Mutations in a minibinder against a bacterial leucine-rich repeat protein

The target is a leucine-rich repeat (LRR)-containing protein from a Verrucomicrobiales bacterium.

Target sequence: MKQLLLICAVVALVGCGKATKEKGAQIKAAADDRAVAEKKATETATIPQQPKTTSEKLITDPIVEKAIREKLKKPTGELTKADYEKVTRLVLNGEGLTSLKELEKLTQLKTLYLIGNQLTSVKELEKLTQLTWLNLNGNKLTDVKGLENLDQLKDLDLYNNPDLTKAQVDQLQKALLNCKIHSNPTK

Starting binder sequence: SREREKERLKKELERLKQEDERFSEAVQRVLERDSLGKERRKQIQERAYREMSKMQYEYDETLDRLEAL

Predicted complex (target, then binder):
């Protein structure tokens, strides 16, 4: 009976349209309030750029930059090393990310949410040694190299990564004895 | 008191974590059904990821409040 209740809640959320039944906590529209403020701030973003050829290739992901600015409440101005060091939690779900290069600078991250991206590798996370909670649900990981030395990791979600194998998850679990790893490898 | 509020927020974090785990497991069971076509599977995944994102924003806000104490 209780398992049916959970399944019905998922079906209601993803297709049936009767999702409001036990959703007492769902509608915190705090993100909506913030989105409205952000929309107004970007209305005059047609400023001429200052293209200096000396910084020819900045590998800057505007999705990651936007998330950092929102977390820090710093919508404009230069992001400094001190700013990056203030970021301890970041939510980057469903952004279509294929690279984590920019995250290497966020060495103080404790919580990182990356649900539903296009990631095939997480090697860039190897130096984020303060991570305690990492969610990689619904990516395209083919290995978990980079995670084996994250000794402070307590919770890792690897659900719905169809190319991960049971052997890879088991090997990672042996390296992370104190971590609860959620996974569903089919191979 | 400050200590009571900290305890309340810790209990709320635990509740939110449990809700996230239950939702994630329920989505997993739906996605494992053999009768799903590719398009339906994609639709379910996209909706599920949006809902998980909402829950994680709530979790993150609750953590911010706890850390401010």
């Amino acid at each position: 009976m209780k398992q049916l209740l959970l399944i019905c809640a998922v079906v209601a959320l993803v297709g049936c349209g009767k999702a409001t039944k036990e959703k007492g906590a769902q509608i915190k529209a705090a993100a909506d309030d913030r989105a409205v403020a952000e929309k107004k701030a970007t209305e005059t973003a047609t400023i001429p750029q200052q293209p200096k050829t000396t910084s020819e290739k900045l590998i800057t992901d505007p999705i990651v930059e936007k998330a950092i600015r929102e977390k820090l409440k710093k919508p404009t101005g230069e992001l400094t090393k001190a700013d990056y060091e203030k970021v301890t939690r970041l939510v980057l779900n469903g952004e279509g990310l294929t690279s984590l290069k920019e995250l290497e600078k966020l060495t103080q991250l404790k919580t990182l949410y990356l649900i539903g991206n296009q990631l095939t590798s997480v090697k860039e996370l190897e130096k984020l040694t303060q991570l305690t909670w990492l969610n990689l649900n619904g990516n395209k990981l083919t290995d978990v190299k980079g995670l084996e030395n994250l000794d402070q990791l307590k919770d890792l979600d690897l659900y719905n990564n169809p190319d991960l194998t049971k052997a890879q998850v088991d090997q990672l679990q042996k390296a992370l004895l104190n971590c609860k790893i959620h996974s569903n490898p089919t191979k | 008191s400050r200590e009571r509020e900290k305890e309340r927020l810790k209990k709320e974090l635990e509740r939110l974590k449990q809700e996230d785990e239950r939702f994630s497991e329920a989505v997993q069971r739906v996605l494992e059904r053999d009768s799903l076509g590719k398009e339906r599977r994609k639709q379910i995944q996209e909706r599920a990821y949006r809902e998980m994102s909402k829950m994680q924003y709530e979790y993150d806000e609750t953590l911010d409040r706890l850390e401010a104490l």

Every structure and binding outcome described here is predicted by computation, and none has been measured.

Trial 1 changes lysine 17 to glutamate in the binder's first helix, and is predicted to impair binding severely. In the starting design, Lys17 rests against the target's Trp133. With glutamate there, the binder cannot be placed on the target with confidence. A shorter, acidic side chain plausibly covers the tryptophan ring less well and is repelled by the target's nearby Asp155. The starting design is retained.

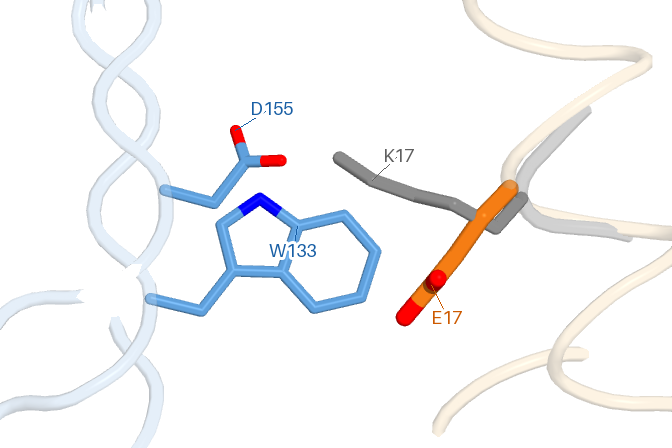
Lysine 17 to glutamate, with the old side chain in gray, the new one in orange, and the target's Trp133 and Asp155 in blue. The close-ups each come from a single predicted structure, whose polar contacts are dashed; the text goes by what most predictions agree on, which may be fewer bonds.

Trial 2 changes glutamate 21 to aspartate, a turn further along the same helix, and is favored by the calculation. Glu21 has no consistent partner, whereas Asp21 lies close to the target's Asp155, a pairing of like charges that would not normally help. The binder shifts, however, and its Gln28 gains a hydrogen bond to target Asn160 while its Ser53 stops packing against target Asn93. The benefit may come from this repositioning. The Asp21 variant becomes the best design so far.

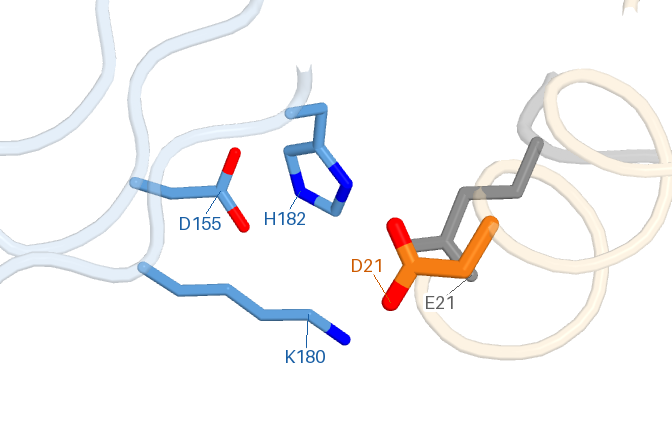
Glutamate 21 to aspartate, beside the target's Asp155, Lys180 and His182.

Trial 3, isoleucine 44 to alanine in the binder's second helix, is predicted to impair binding. Ile44 makes no lasting contact with the target, and Ala44 only grazes target Val14 as the binder moves. The contacts do not explain the loss, though the larger side chain might help support the binder's own fold. Isoleucine stays.

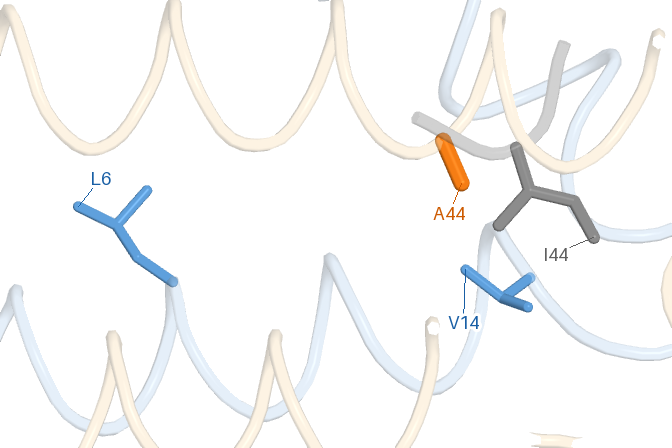
Isoleucine 44 to alanine, with the target's Leu6 and Val14.

In trial 4, glutamate 51 to proline in the second helix is disfavored by the calculation. Neither residue engages the target steadily, but the binder settles differently and its Gln45 meets target Asn160. Proline lacks the backbone hydrogen needed for regular helical bonding, so distortion of the helix is a likely cause. The mutation is dropped.

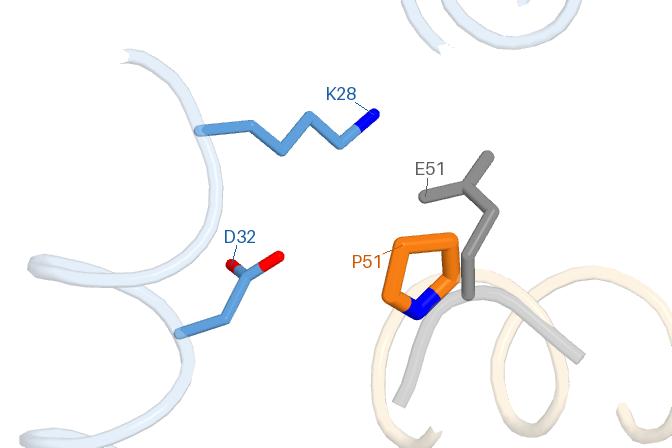
Glutamate 51 to proline, with the target's Lys28 and Asp32.

Trial 5 changes serine 24 to glycine in the first helix and is strongly disfavored by the calculation. Ser24 only brushes the target's Asn137, Asp157 and Tyr159, yet the glycine variant yields no reliable complex. Glycine's flexibility may weaken the helix, and the serine hydroxyl may suit this polar patch better than its light contacts suggest. Serine is retained.

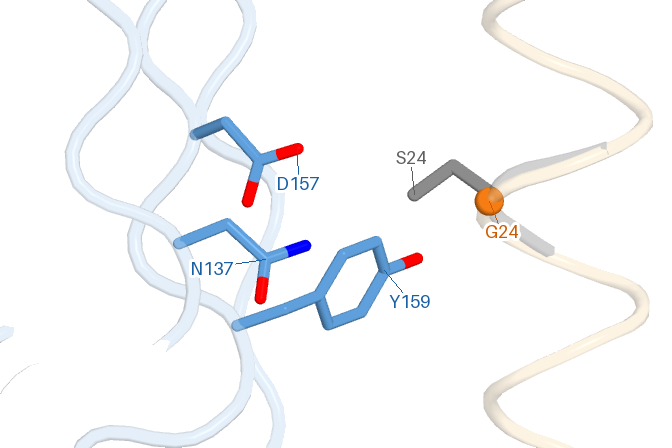
Serine 24 to glycine, facing the target's Asn137, Asp157 and Tyr159.

Trial 6, glutamate 67 to lysine near the end of the second helix, is predicted to impair binding greatly. Glu67 forms a salt bridge with the target's Arg89, on a strand. With Lys67, no convincing bound arrangement emerges. The charge reversal would turn an attraction into a repulsion, which probably accounts for the result. Glu67 stays.

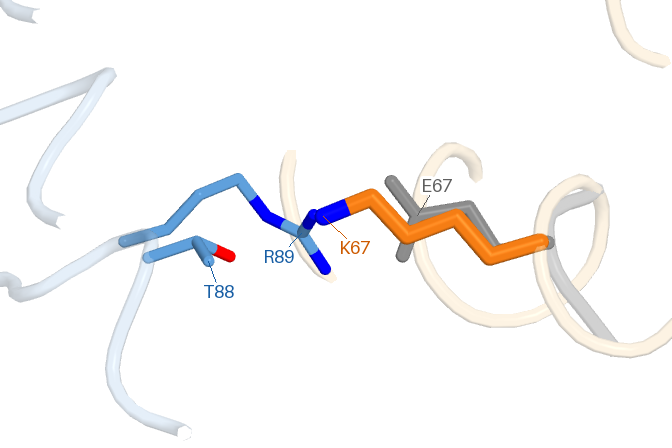
Glutamate 67 to lysine, next to the target's Thr88 and Arg89.

Trial 7 changes arginine 47 to isoleucine in the second helix and leaves predicted binding about the same. Arg47 has no regular target partner, while Ile47 lightly touches target Leu13. The binder moves, bringing its Ala26 against target Ile7 and its Glu51 against target Leu6. This added contact with the target's hydrophobic N-terminal stretch brings no evident benefit, and the mutation is not carried forward.

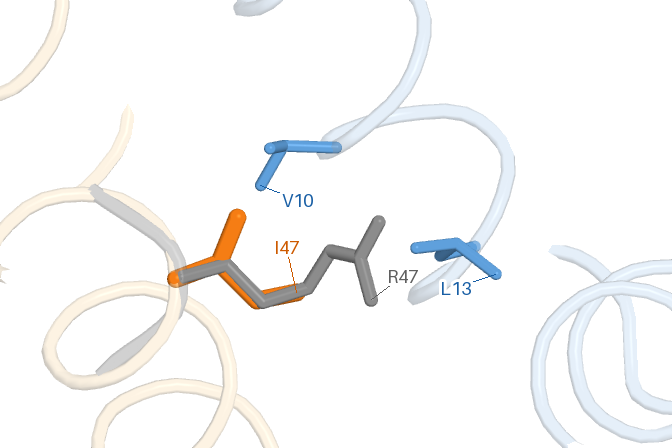
Arginine 47 to isoleucine, with the target's Val10 and Leu13.

Trial 8, leucine 63 to alanine in the second helix, is predicted to improve binding greatly. Both side chains pack against the target's Arg89, and elsewhere the binder's Arg22 gains contact with target Leu6. These modest differences do not readily explain so large an effect. One possibility is that alanine preserves the helix while giving Arg89 more room among the binder's acidic Asp60, Asp64 and Glu67. Ala63 joins Asp21 in the best design so far.

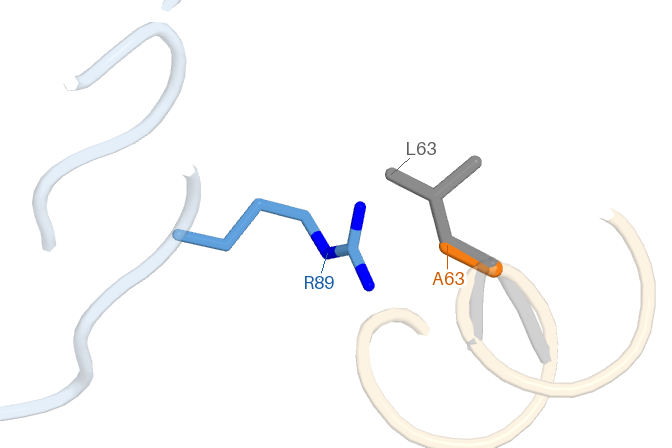
Leucine 63 to alanine, beside the target's Arg89.

In trial 9, glutamine 28 to lysine in the first helix is heavily disfavored by the calculation. Gln28 lies against Tyr159 and hydrogen bonds to Asn160, both in a target loop. Lys28 keeps the Tyr159 packing and bonds to that residue's backbone, but loses the bond to Asn160. As the binder shifts, its Gln45 reaches Asn160, its Arg22 and Phe23 leave target Leu6 and Leu13 respectively, and its Tyr49 loses a hydrogen bond to target Asn137. A neutral amide seems to fit this loop better than a longer, charged side chain, and Gln28 is kept.

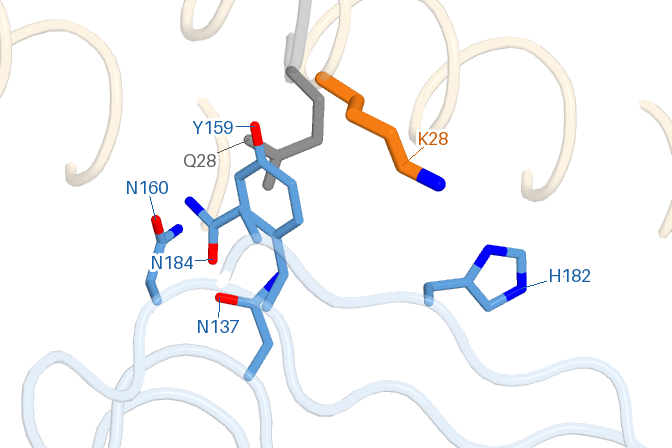
Glutamine 28 to lysine, among the target's Asn137, Tyr159, Asn160, His182 and Asn184.

Trial 10 changes lysine 17 to arginine and is predicted to impair binding sharply. In the best design so far, Lys17 packs against the target's Trp133 and Asp155 and forms a salt bridge with the latter. Arg17 retains only the tryptophan contact. The repositioned binder gains a hydrogen bond from Asp21 to target His182, along with packing of Glu19 on target Leu6 and Ile44 on target Leu13, but these do not compensate. Positive charge alone appears insufficient, perhaps because the broader arginine cannot satisfy both partners at once. Lysine stays.

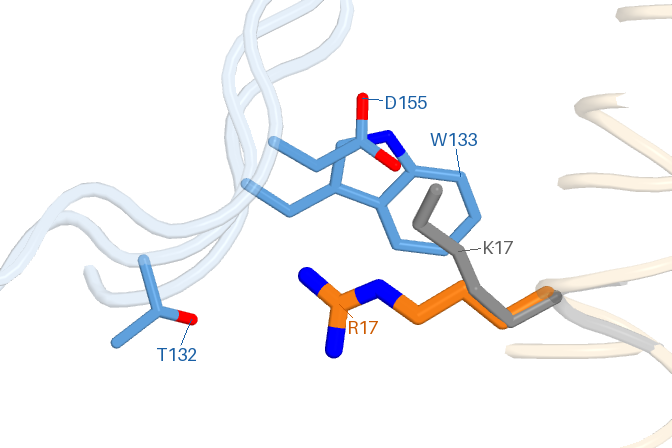
Lysine 17 to arginine, with the target's Thr132, Trp133 and Asp155.

Trial 11, glutamate 46 to leucine in the second helix, is strongly disfavored by the calculation. Glu46 has no persistent contact with the target, yet the leucine variant cannot be positioned reliably. The contacts offer no explanation, and the mutation is discarded.

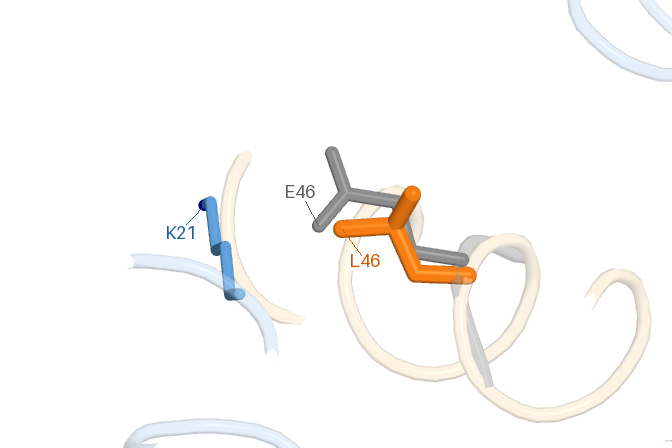
Glutamate 46 to leucine, with the target's Lys21.

Trial 12 combines arginine 22 to lysine in the first helix with glutamine 56 to histidine in the second, and the pair is predicted to improve binding. Lys22 gives up the contact that Arg22 makes with target Leu6. His56 preserves the glutamine's hydrogen bond to target Asn93 and its packing on Tyr113, and also reaches the target's Val91 and Ile115. Elsewhere, binder Tyr49 gains packing against target Asn137, and binder Val30 leaves target Val10. A flat ring that can still hydrogen bond plausibly suits this strand surface, but neither mutation can be credited alone. Both are carried forward.

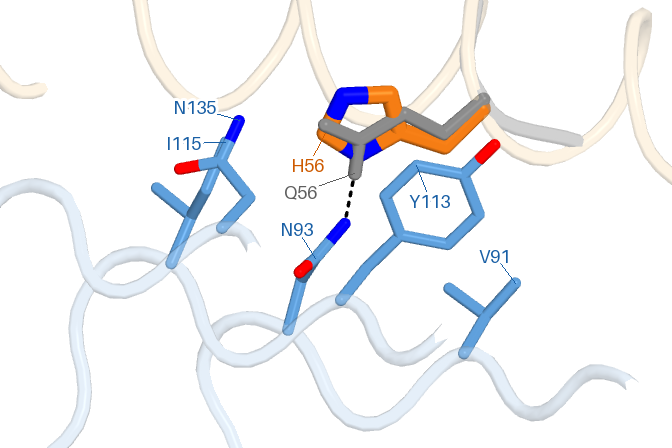
Glutamine 56 to histidine, facing the target's Val91, Asn93, Tyr113, Ile115 and Asn135.

Trial 13 changes histidine 56 to valine and is disfavored by the calculation. Valine still touches the target's Val91 and Tyr113, but loses Ile115 and the hydrogen bond to Asn93. The binder's Gln28 switches its hydrogen bond from target Asn160 to Asn184, its Asp20 leaves target Trp133, and its Tyr49 no longer bonds to target Asn137. Position 56 seems to benefit from more reach and polarity than valine offers, and valine is also less suited to a helix. His56 remains.

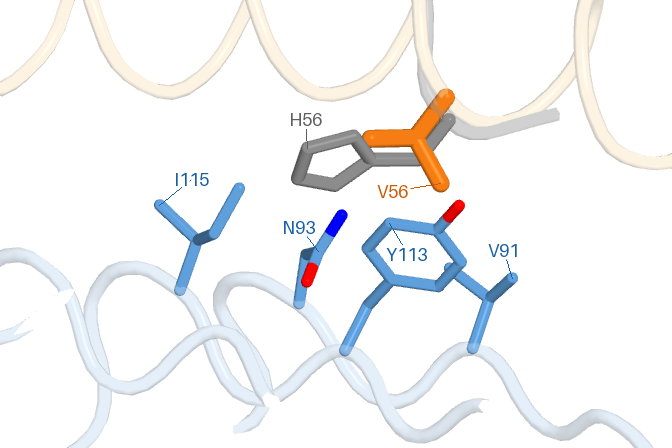
Histidine 56 to valine, with the target's Val91, Asn93, Tyr113 and Ile115.

In trial 14, aspartate 20 to phenylalanine in the first helix makes essentially no difference to predicted binding. Either side chain lies against the target's Trp133. Binder His56 trades contact with target Val91 for Trp133, and binder Asp60 adds packing against target Arg89. Pairing an aromatic ring with the tryptophan apparently offers no net advantage here, so Asp20 is retained.

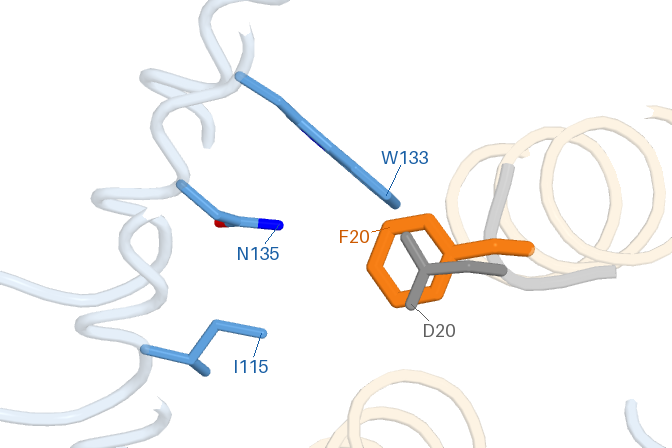
Aspartate 20 to phenylalanine, beside the target's Ile115, Trp133 and Asn135.

Trial 15, glutamate 51 to leucine, is about neutral in the calculation. Glu51 has no stable target contact, and Leu51 just skims target Ala9 as the binder shifts. Tolerance of leucine, a good helix former, suggests that the earlier trouble with proline comes from the backbone rather than from losing the charge. The best design so far is unchanged.

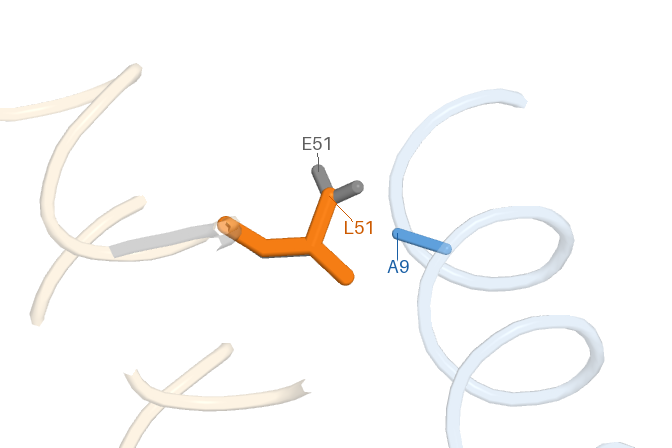
Glutamate 51 to leucine, with the target's Ala9.

Trial 16 changes lysine 54 to glutamate in the second helix, with predicted binding staying roughly level. Neither residue holds a contact with the target, which probably explains why reversing the charge is tolerated. Binder His56 loses its packing against target Val91 at no evident cost. The mutation is not adopted.

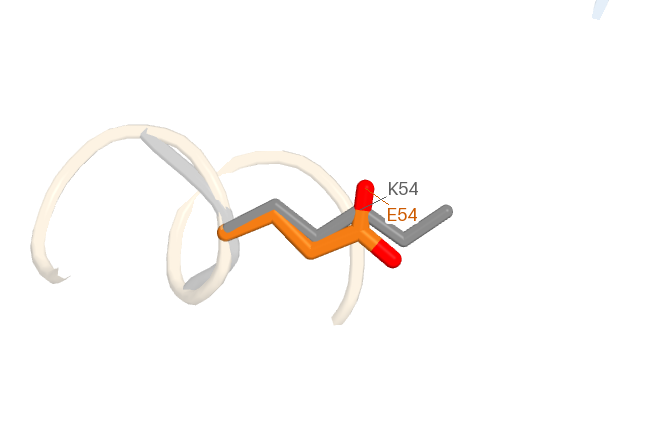
Lysine 54 to glutamate, with no target residue near enough to be drawn.

Trial 17 pairs glutamine 28 to arginine with histidine 56 to glutamine, and together they are predicted to impair binding severely. Arg28 packs against the target's Tyr159 and Asn184 but lacks the hydrogen bond to Asn160. Gln56 keeps the target's Asn93 and Tyr113 while losing Val91 and Ile115. The binder moves, and its Tyr49 loses both packing and hydrogen bonding with target Asn137. The resemblance to the Lys28 result suggests that a long, basic residue at 28 is at least partly responsible, though the effects cannot be separated. Neither mutation is kept.

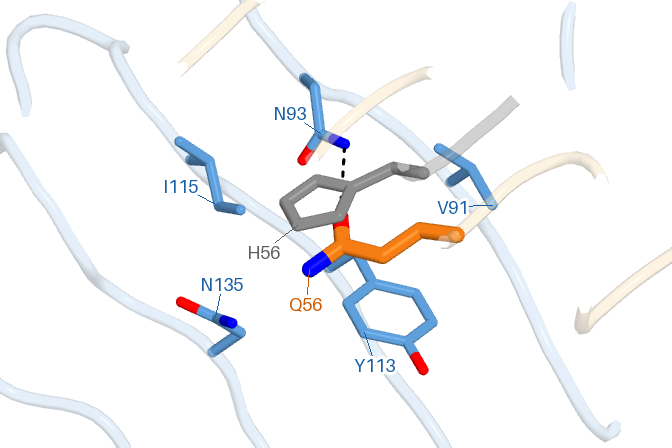
Histidine 56 to glutamine, with the target's Val91, Asn93, Tyr113, Ile115 and Asn135.

Trial 18, lysine 17 to glutamine, is strongly disfavored by the calculation. Lys17 lies against the target's Trp133 and forms a salt bridge with Asp155, while the Gln17 variant has no dependable bound structure. A neutral amide cannot make that bridge. Taken with the glutamate and arginine results, this suggests that the site needs both the charge and the shape of lysine, which is retained.

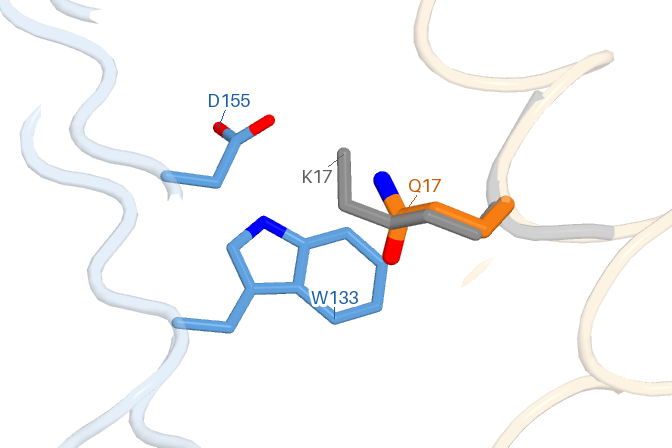
Lysine 17 to glutamine, beside the target's Trp133 and Asp155.

The best design overall comes from trial 12 and is predicted to bind far better than the starting design. It carries glutamate 21 to aspartate, arginine 22 to lysine, glutamine 56 to histidine and leucine 63 to alanine.

Final binder sequence: SREREKERLKKELERLKQEDDKFSEAVQRVLERDSLGKERRKQIQERAYREMSKMHYEYDETADRLEAL

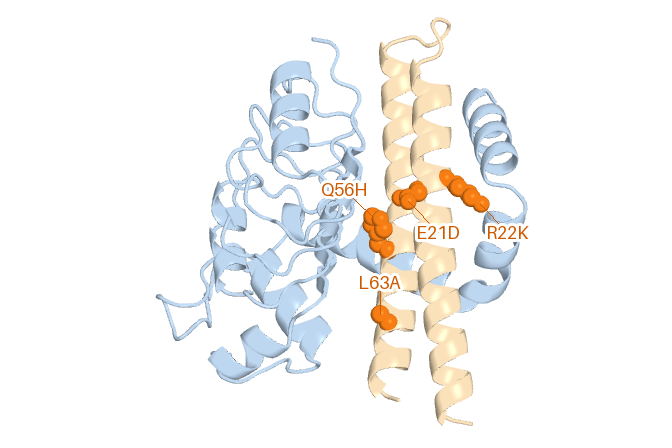
The whole final complex, with the target in pale blue, the binder in pale orange, and the side chains that differ from the start as orange spheres.

The predictions favor a binder that engages this target with both helices, as in the confidently modelled final complex. On the first helix, they favor lysine at 17 against the target's Trp133 and Asp155, serine at 24, which ends up hydrogen bonded to target Asp157, and glutamine at 28 against target Tyr159 and Asn160. Aspartate is preferred to glutamate at 21, possibly through its effect on how the binder sits.

On the second helix, they favor a small alanine at 63 amid acidic residues: Asp60 and Asp64 form salt bridges with the target's Lys71 and Arg89, and Glu67 also pairs with Arg89. Position 56 appears to need a side chain such as histidine that can cover target Tyr113 and Ile115 while bonding to Asn93. Binder Tyr49 is untested, but its hydrogen bond to target Asn137 disappears in several disfavored variants and looks worth preserving.

The predictions argue against replacing binder Lys17, even with arginine, against basic residues at 28 or 67, and against helix breakers such as glycine at 24 or proline at 51. They also disfavor alanine at 44 and leucine at 46, although the original residues make no sustained target contact. Added hydrophobic side chains at 20, 47 and 51 are tolerated but bring no predicted gain.